The target is the splicing factor U2AF 23 kDa subunit from Debaryomycetaceae.

Target sequence: MSYREDRIICTFYTKIGACRHGEKCSRKHVKPSSSDTILLPNLYQNPKLNKNDGEELNPKQVQEYFDHFYKDIFLKFALFGEVYSMVVCENDNNHLNGNVYVKFANEDSAYNAVMLLNQEWFGGRPVHCELSPVESFHDANCRAYESSTCNRGDHCNFMHVHKPTPQLKSSLFKSQEKSILTKQLQLLRGELTGLENKNEEHEVVSEQTSKPAETTSTETVEKLFASSIPSHI

Starting minibinder sequence: MSEEMLKLLKEELKEMSPEQRKEMREAFKKLEEKYGKFSESGDEDVEEFYSDLLQVFKKLFPEEFLKKLAKVAN

All structures, and all verdicts on whether a replacement strengthens, weakens or maintains binding, are computed rather than measured.

## Mutant 1: R21I

The binder replacement R21I gives a loss in predicted affinity. In helix 2, isoleucine rests against target L192 and L195, as arginine does, but the binder shifts and its L6, K14 and L53 lose contact with target Q184, L195 and L185, respectively. The cost probably lies in this wider rearrangement. The starting design remains the parent sequence, the best design so far and the basis for the next mutant.

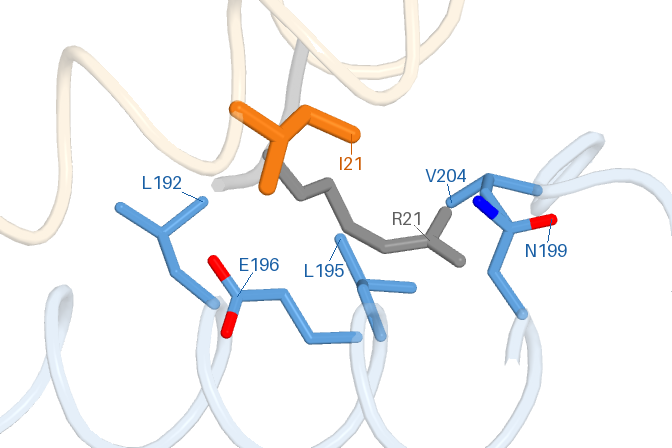
R21I is shown with the old side chain in gray, the new one in orange and target residues, including L192, L195 and E196, in blue. In every panel, a dashed line is a polar contact in that particular model; the description keeps to bonds found in a majority of the models.

## Mutant 2: P18F

The P18F mutant is predicted to be about as able to bind the target as the parent sequence. This helix 2 position trades target V204 for E196, while binder K14 and L54 come away from target L195 and F225. The aromatic ring appears to offer no net advantage and is not kept.

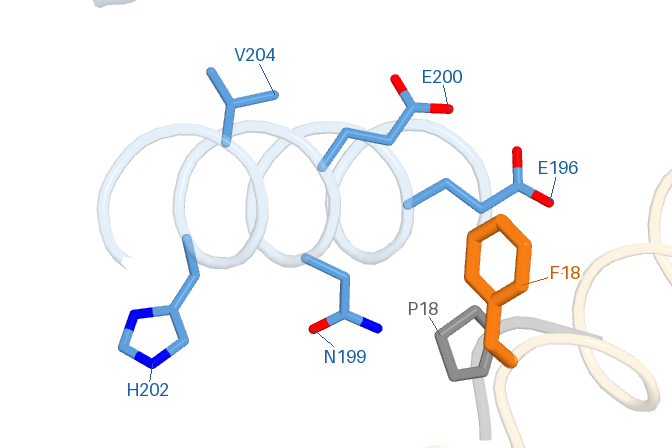
P18F is shown with target E196, N199 and V204.

## Mutant 3: F38Y

If F38Y is made, binding is expected to be comparable. The loop phenylalanine lies against target L172 and S175, whereas tyrosine only grazes target K178. The binder also moves, separating its M5 from target L224. The contacts do not explain why these losses are tolerated, and the parent sequence keeps F38.

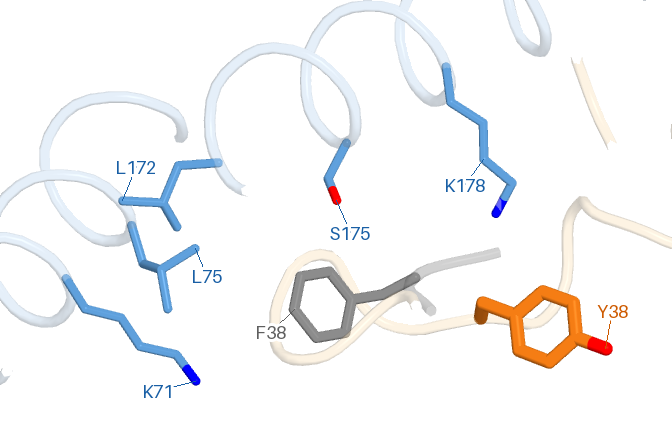
F38Y is shown with target L172, S175 and K178.

## Mutant 4: F57H

F57H is predicted to be highly detrimental to binding. F57 in helix 3 meets target F225, but with histidine the binder cannot be placed reliably on the target. A more polar ring may disrupt this hydrophobic pairing or the binder's own packing, although there are no dependable new contacts to interpret. The replacement is discarded.

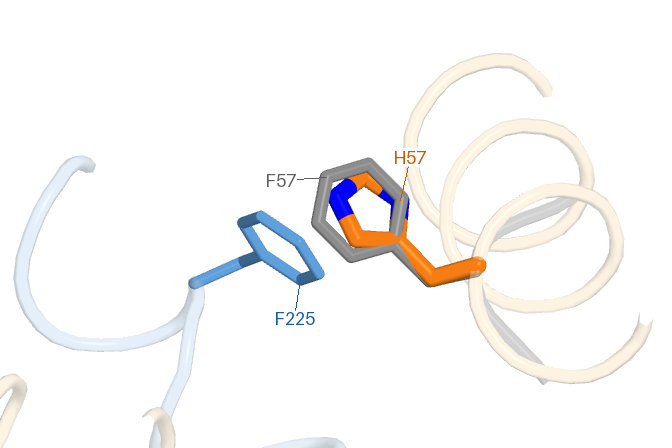
F57H is laid onto the parent pose, with target F225 drawn.

## Mutant 5: Y50F+F57M

The modelled grip of Y50F+F57M on the target is looser than before. Phenylalanine at 50 still touches target E177 and L181, but lacks the hydroxyl that hydrogen bonds to E177 and no longer reaches F225. Methionine at 57 finds no lasting partner. The binder shifts, and its M5 and L53 also lose contacts. Either helix 3 replacement could be responsible, and neither is kept.

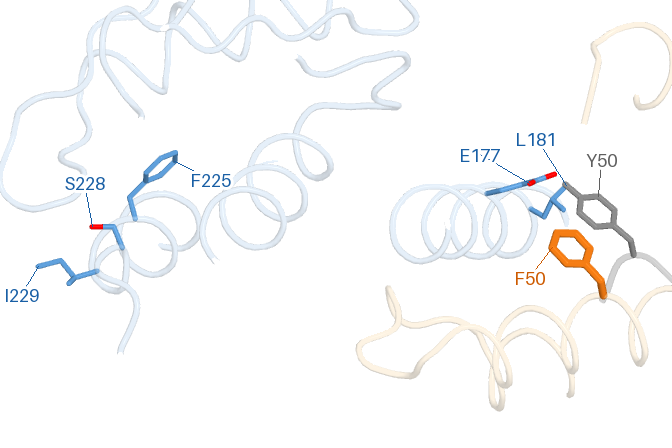
Y50F is shown with target E177, L181 and F225.

## Mutant 6: R25K

R25K gives a gain in predicted affinity. Lysine at this helix 2 position preserves arginine's packing against target R189 and L192 and its salt bridge to E196, and adds a hydrogen bond to T193. Its compact charged tip seems to fit these polar partners better, while its aliphatic stem still covers the leucine. R25K enters the parent sequence.

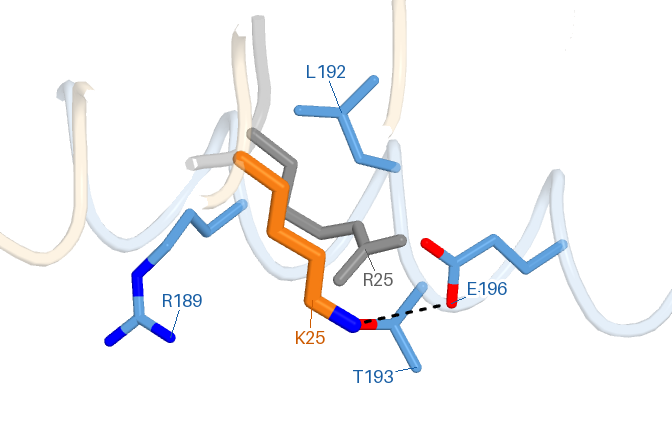
R25K is shown with target R189, L192, T193 and E196.

## Mutant 7: E40I

E40I is predicted to leave the binder's ability to bind essentially unchanged. The loop glutamate only brushes target K71 and L75, while isoleucine settles against L75, S175 and Q176. Binder F28 gains target L192, but binder E32 and F38 lose target L185 and S175. These changes may offset one another, and E40 stays.

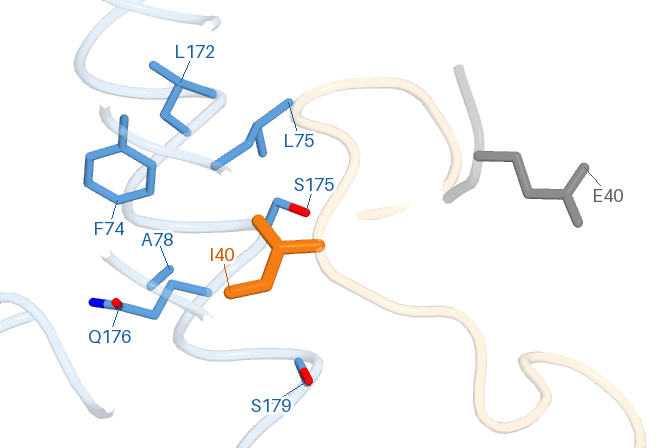
E40I is shown with target L75, S175 and Q176, with the old binder laid onto the new pose.

## Mutant 8: E63Q+L69R

With E63Q+L69R, binding is expected to be similar to that of the parent sequence. Both positions lie in helix 4. Position 63 exchanges a glancing contact with target T215 for equally faint ones with E214 and T216, and arginine at 69 retains little of leucine's packing against target L224. These contacts probably contribute little. The pair is not carried forward.

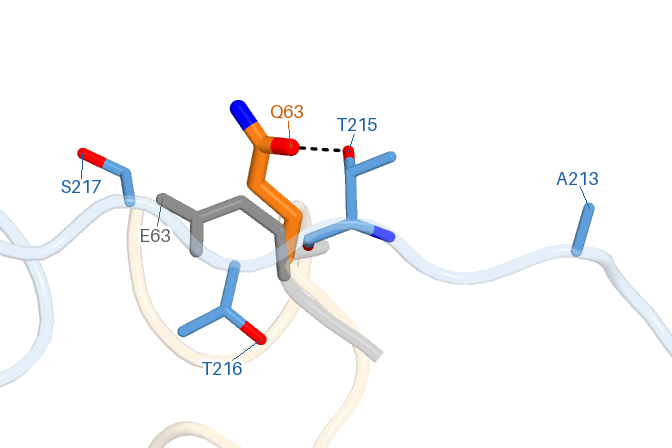
E63Q is shown with target A213, T215, T216 and S217.

## Mutant 9: A70V

Applied to this binder, A70V is predicted to be neutral. The larger side chain keeps target L224 and also reaches T220, while binder M1 picks up target F225. Extra contact without a benefit again suggests that helix 4 has a minor role at the interface. The parent sequence retains A70.

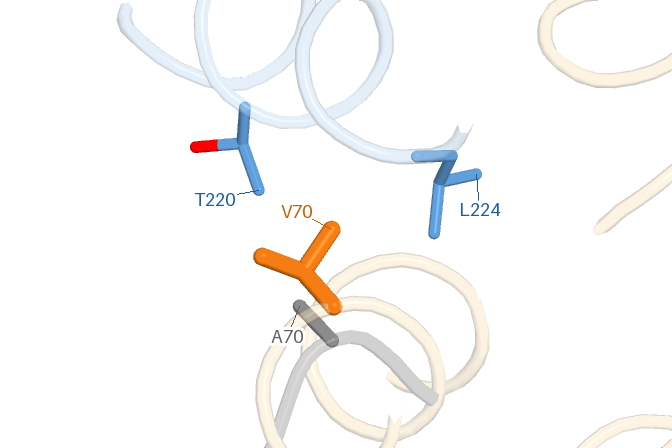
A70V is shown with target T220 and L224.

## Mutant 10: V46L

The V46L mutant is modelled to hold the target more tightly than before. Valine in helix 3 touches only target K174, whereas leucine spans K174, E177 and K178. Although these residues are charged, their aliphatic stems offer a surface that a longer nonpolar side chain can plausibly cover. Binder F28 and F49 also gain target L192 and L185, while the salt bridge from binder K10 to target E191 is lost. V46L joins R25K in the parent sequence.

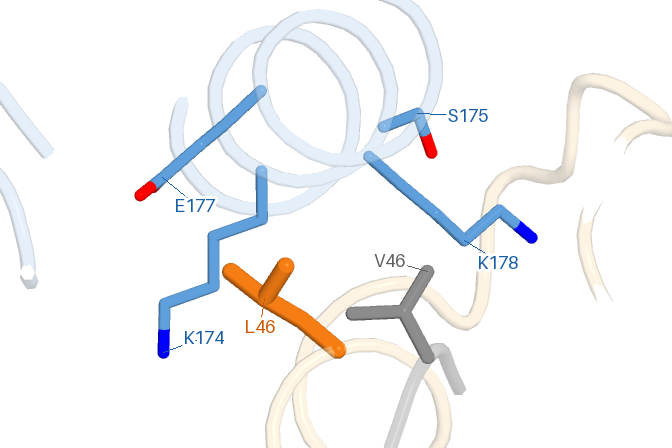
V46L is shown with target K174, E177 and K178.

## Mutant 11: L46E

L46E lowers predicted affinity. Glutamate forms a salt bridge with target K174 but gives up leucine's packing against E177 and K178. The contacts that binder F28 and F49 gained with leucine also disappear, although the salt bridge from binder K10 returns. Broad nonpolar coverage appears more valuable here than a charge pair, and target E177 may repel the new carboxylate. L46 stays.

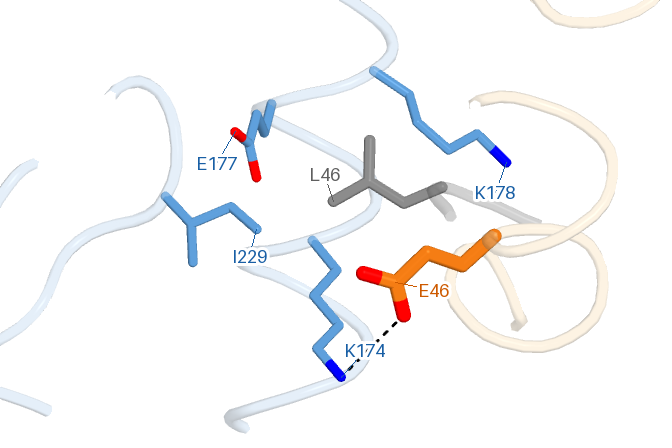
L46E is shown with target K174, E177 and K178.

## Mutant 12: L31W+L66Q

L31W+L66Q is predicted to leave the binder far less able to bind. Tryptophan in helix 2 adds target L181 to the existing contact with L185, but the binder shifts: its K25 loses target R189, and its E32 loses target L185 and a hydrogen bond to the Q186 backbone. Position 66 in helix 4 has no consistent target partner before or after. Crowding at 31 and weakened internal packing at 66 are both possible causes. The pair is discarded.

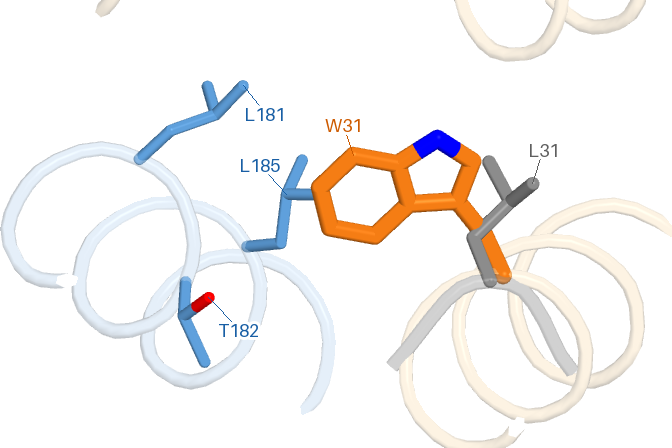
L31W is shown with target L181, T182 and L185, with the old binder laid onto the new pose.

## Mutant 13: R21Y

If R21Y is made, binding is expected to be much poorer. Tyrosine keeps target L192 and L195 and adds E196, yet the binder moves, pulling its M1 from target L181 and its L6 from target Q184 and L188. The rigid ring may fit only at the expense of the binder's N-terminal contacts. The parent sequence is unchanged.

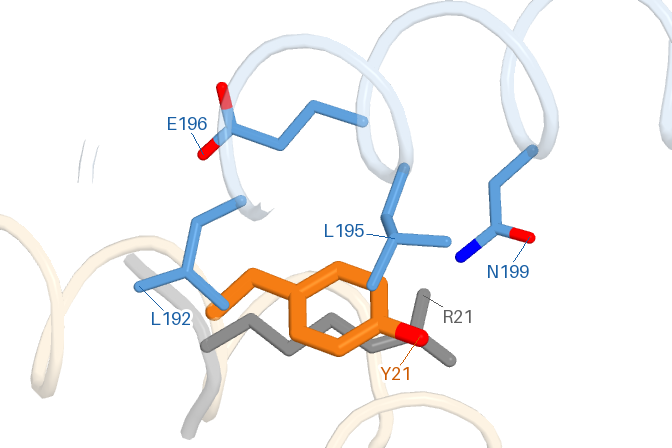
R21Y is shown with target L192, L195 and E196, with the old binder laid onto the new pose.

## Mutant 14: K14R+R21S

Together, K14R+R21S are predicted to be neutral for binding. Arginine at 14 in helix 1 keeps target L195 and adds a salt bridge to E191. Serine at 21 gives up the packing on target L192 and L195 and only skims L192 and E196, while binder F28 and L53 lose target L192 and L185. The new bridge may compensate, but neither replacement is tested alone, and neither is kept.

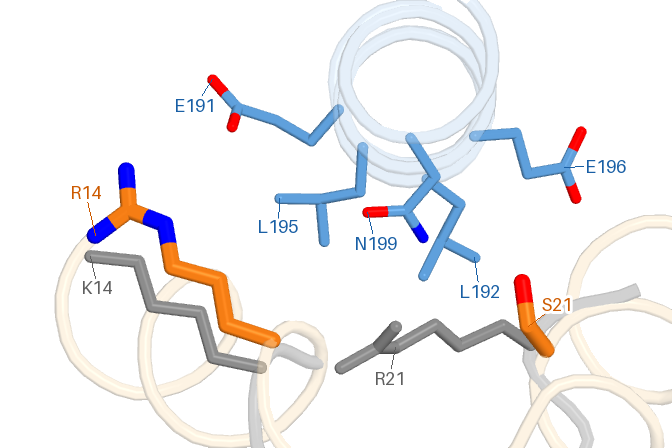
K14R+R21S is shown with target E191, L192, L195 and E196.

## Mutant 15: R21I+S41N

The predicted grip of R21I+S41N is tighter than that of the parent sequence. Isoleucine keeps target L192 and L195 and adds E196, while loop position 41 stays in marginal contact with target S171. As the binder repositions, its F38 gains target L172 and its D43 packs against and hydrogen bonds to target S170, although its K14 loses target L195.

R21I alone is unfavorable in the starting design, so the difference could reflect S41N, the intervening R25K and V46L, or their combination. Both new replacements enter the parent sequence.

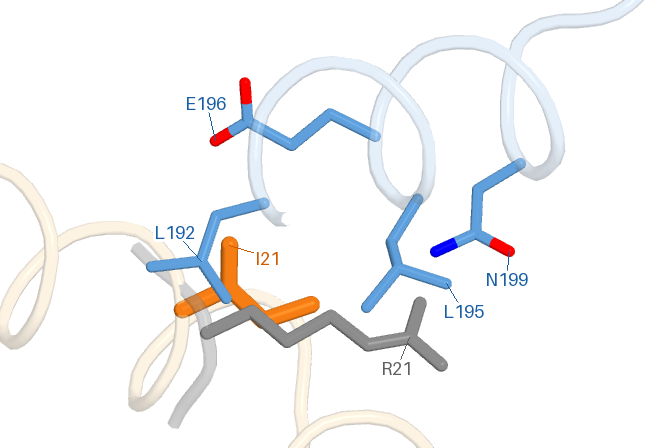
R21I is shown with target L192, L195, E196 and N199.

## Mutant 16: Y35M

Y35M brings a loss in predicted affinity. Methionine in helix 2 still lies against target K178 and adds L181, but the backbone hydrogen bond to K178 disappears. In the altered pose, binder M1 leaves target L181 and Q184 for L224. New contacts from binder M5 and E32 apparently do not compensate, suggesting that the tyrosine helps set the binder's position. Y35 stays.

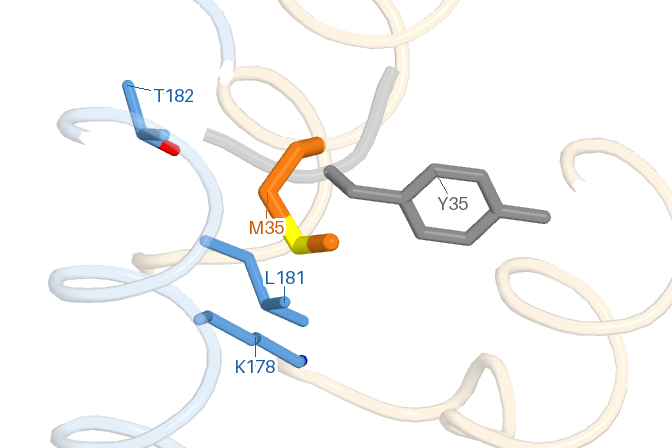
Y35M is shown with target K178, L181 and T182, with the old binder laid onto the new pose.

## Mutant 17: F28V

F28V is expected to leave the binder less able to bind the target. Phenylalanine in helix 2 covers target L185, L188 and R189, whereas valine reaches only L185. The binder shifts, and its M1, D43 and L53 lose contacts, although its F38 gains target F74. Valine is probably too small for this leucine-rich surface and is not kept.

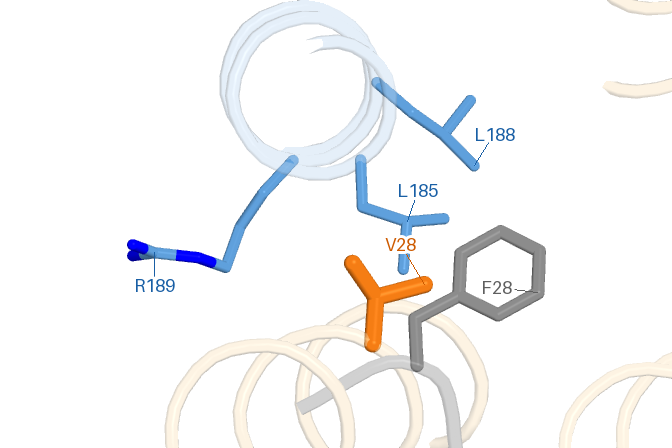
F28V is shown with target L185, L188 and R189.

## Mutant 18: K25R+D43S

With K25R+D43S, predicted binding is poorer. Arginine at 25 regains target R189 but loses the hydrogen bond to T193. Serine at 43 in helix 3 keeps only the hydrogen bond to target S170, giving up aspartate's packing, its bond to the S171 backbone and its salt bridge with K174. The binder also shifts, with losses at its M1 and K10. Mutant 6 suggests that restoring arginine contributes, but the share due to D43S is unknown. Neither replacement is kept.

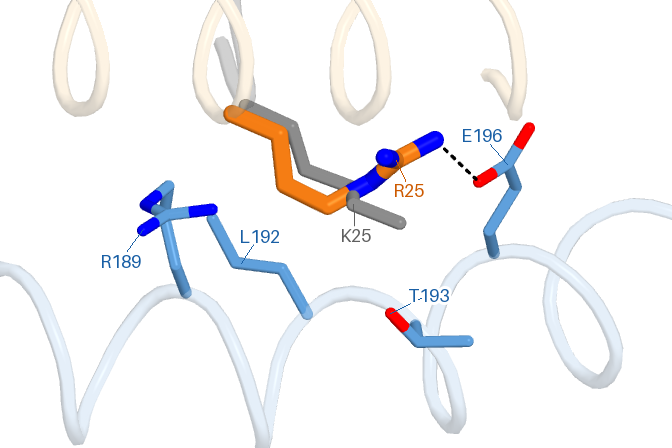
K25R is shown with target R189, T193 and E196, with the old binder laid onto the new pose.

## Final design and target preferences

The best design is mutant 15, which carries R21I+R25K+S41N+V46L. It is predicted to bind far better than the starting design, and its interface is modelled with confidence.

Final sequence: MSEEMLKLLKEELKEMSPEQIKEMKEAFKKLEEKYGKFSENGDEDLEEFYSDLLQVFKKLFPEEFLKKLAKVAN

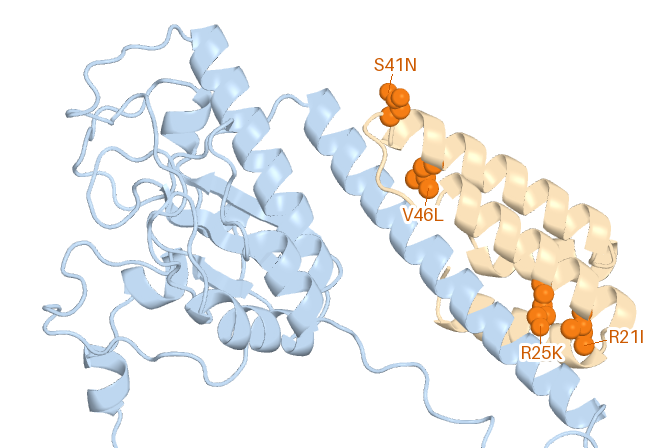
The whole final complex is shown with the target in pale blue, the binder in pale orange and the side chains that differ from the start as orange spheres.

The predictions favor a binder that follows the target's helical surface from S170 to E196, covering its leucines with nonpolar side chains. Binder F28, L31, F49 and L53 cover the patch formed by target L181, L185 and L188, while binder L13, I21 and M24 meet target L192. Position 28 favors a large ring over valine, and position 35 favors tyrosine over methionine. At 46, leucine spanning the stems of target K174, E177 and K178 is preferred to either valine or glutamate.

Polar contacts flank this surface. The best supported preference is lysine at binder position 25, which engages target T193 and E196. The final model also pairs binder E32, D43 and D45 with target R189, K174 and K178, and the hydroxyl of binder Y50 with target E177, although none of these is tested alone.

The predictions argue against tyrosine at 21, the L31W+L66Q pair and histidine at 57, even though F57 is not among the final contacts. Isoleucine at 21 is favored only alongside the other retained replacements. The neutral changes at 18, 38, 40, 63, 69 and 70 suggest more latitude at those positions. Overall, an added local contact is not enough to raise predicted affinity, and it is best avoided when it displaces the binder from contacts elsewhere along the target without compensation.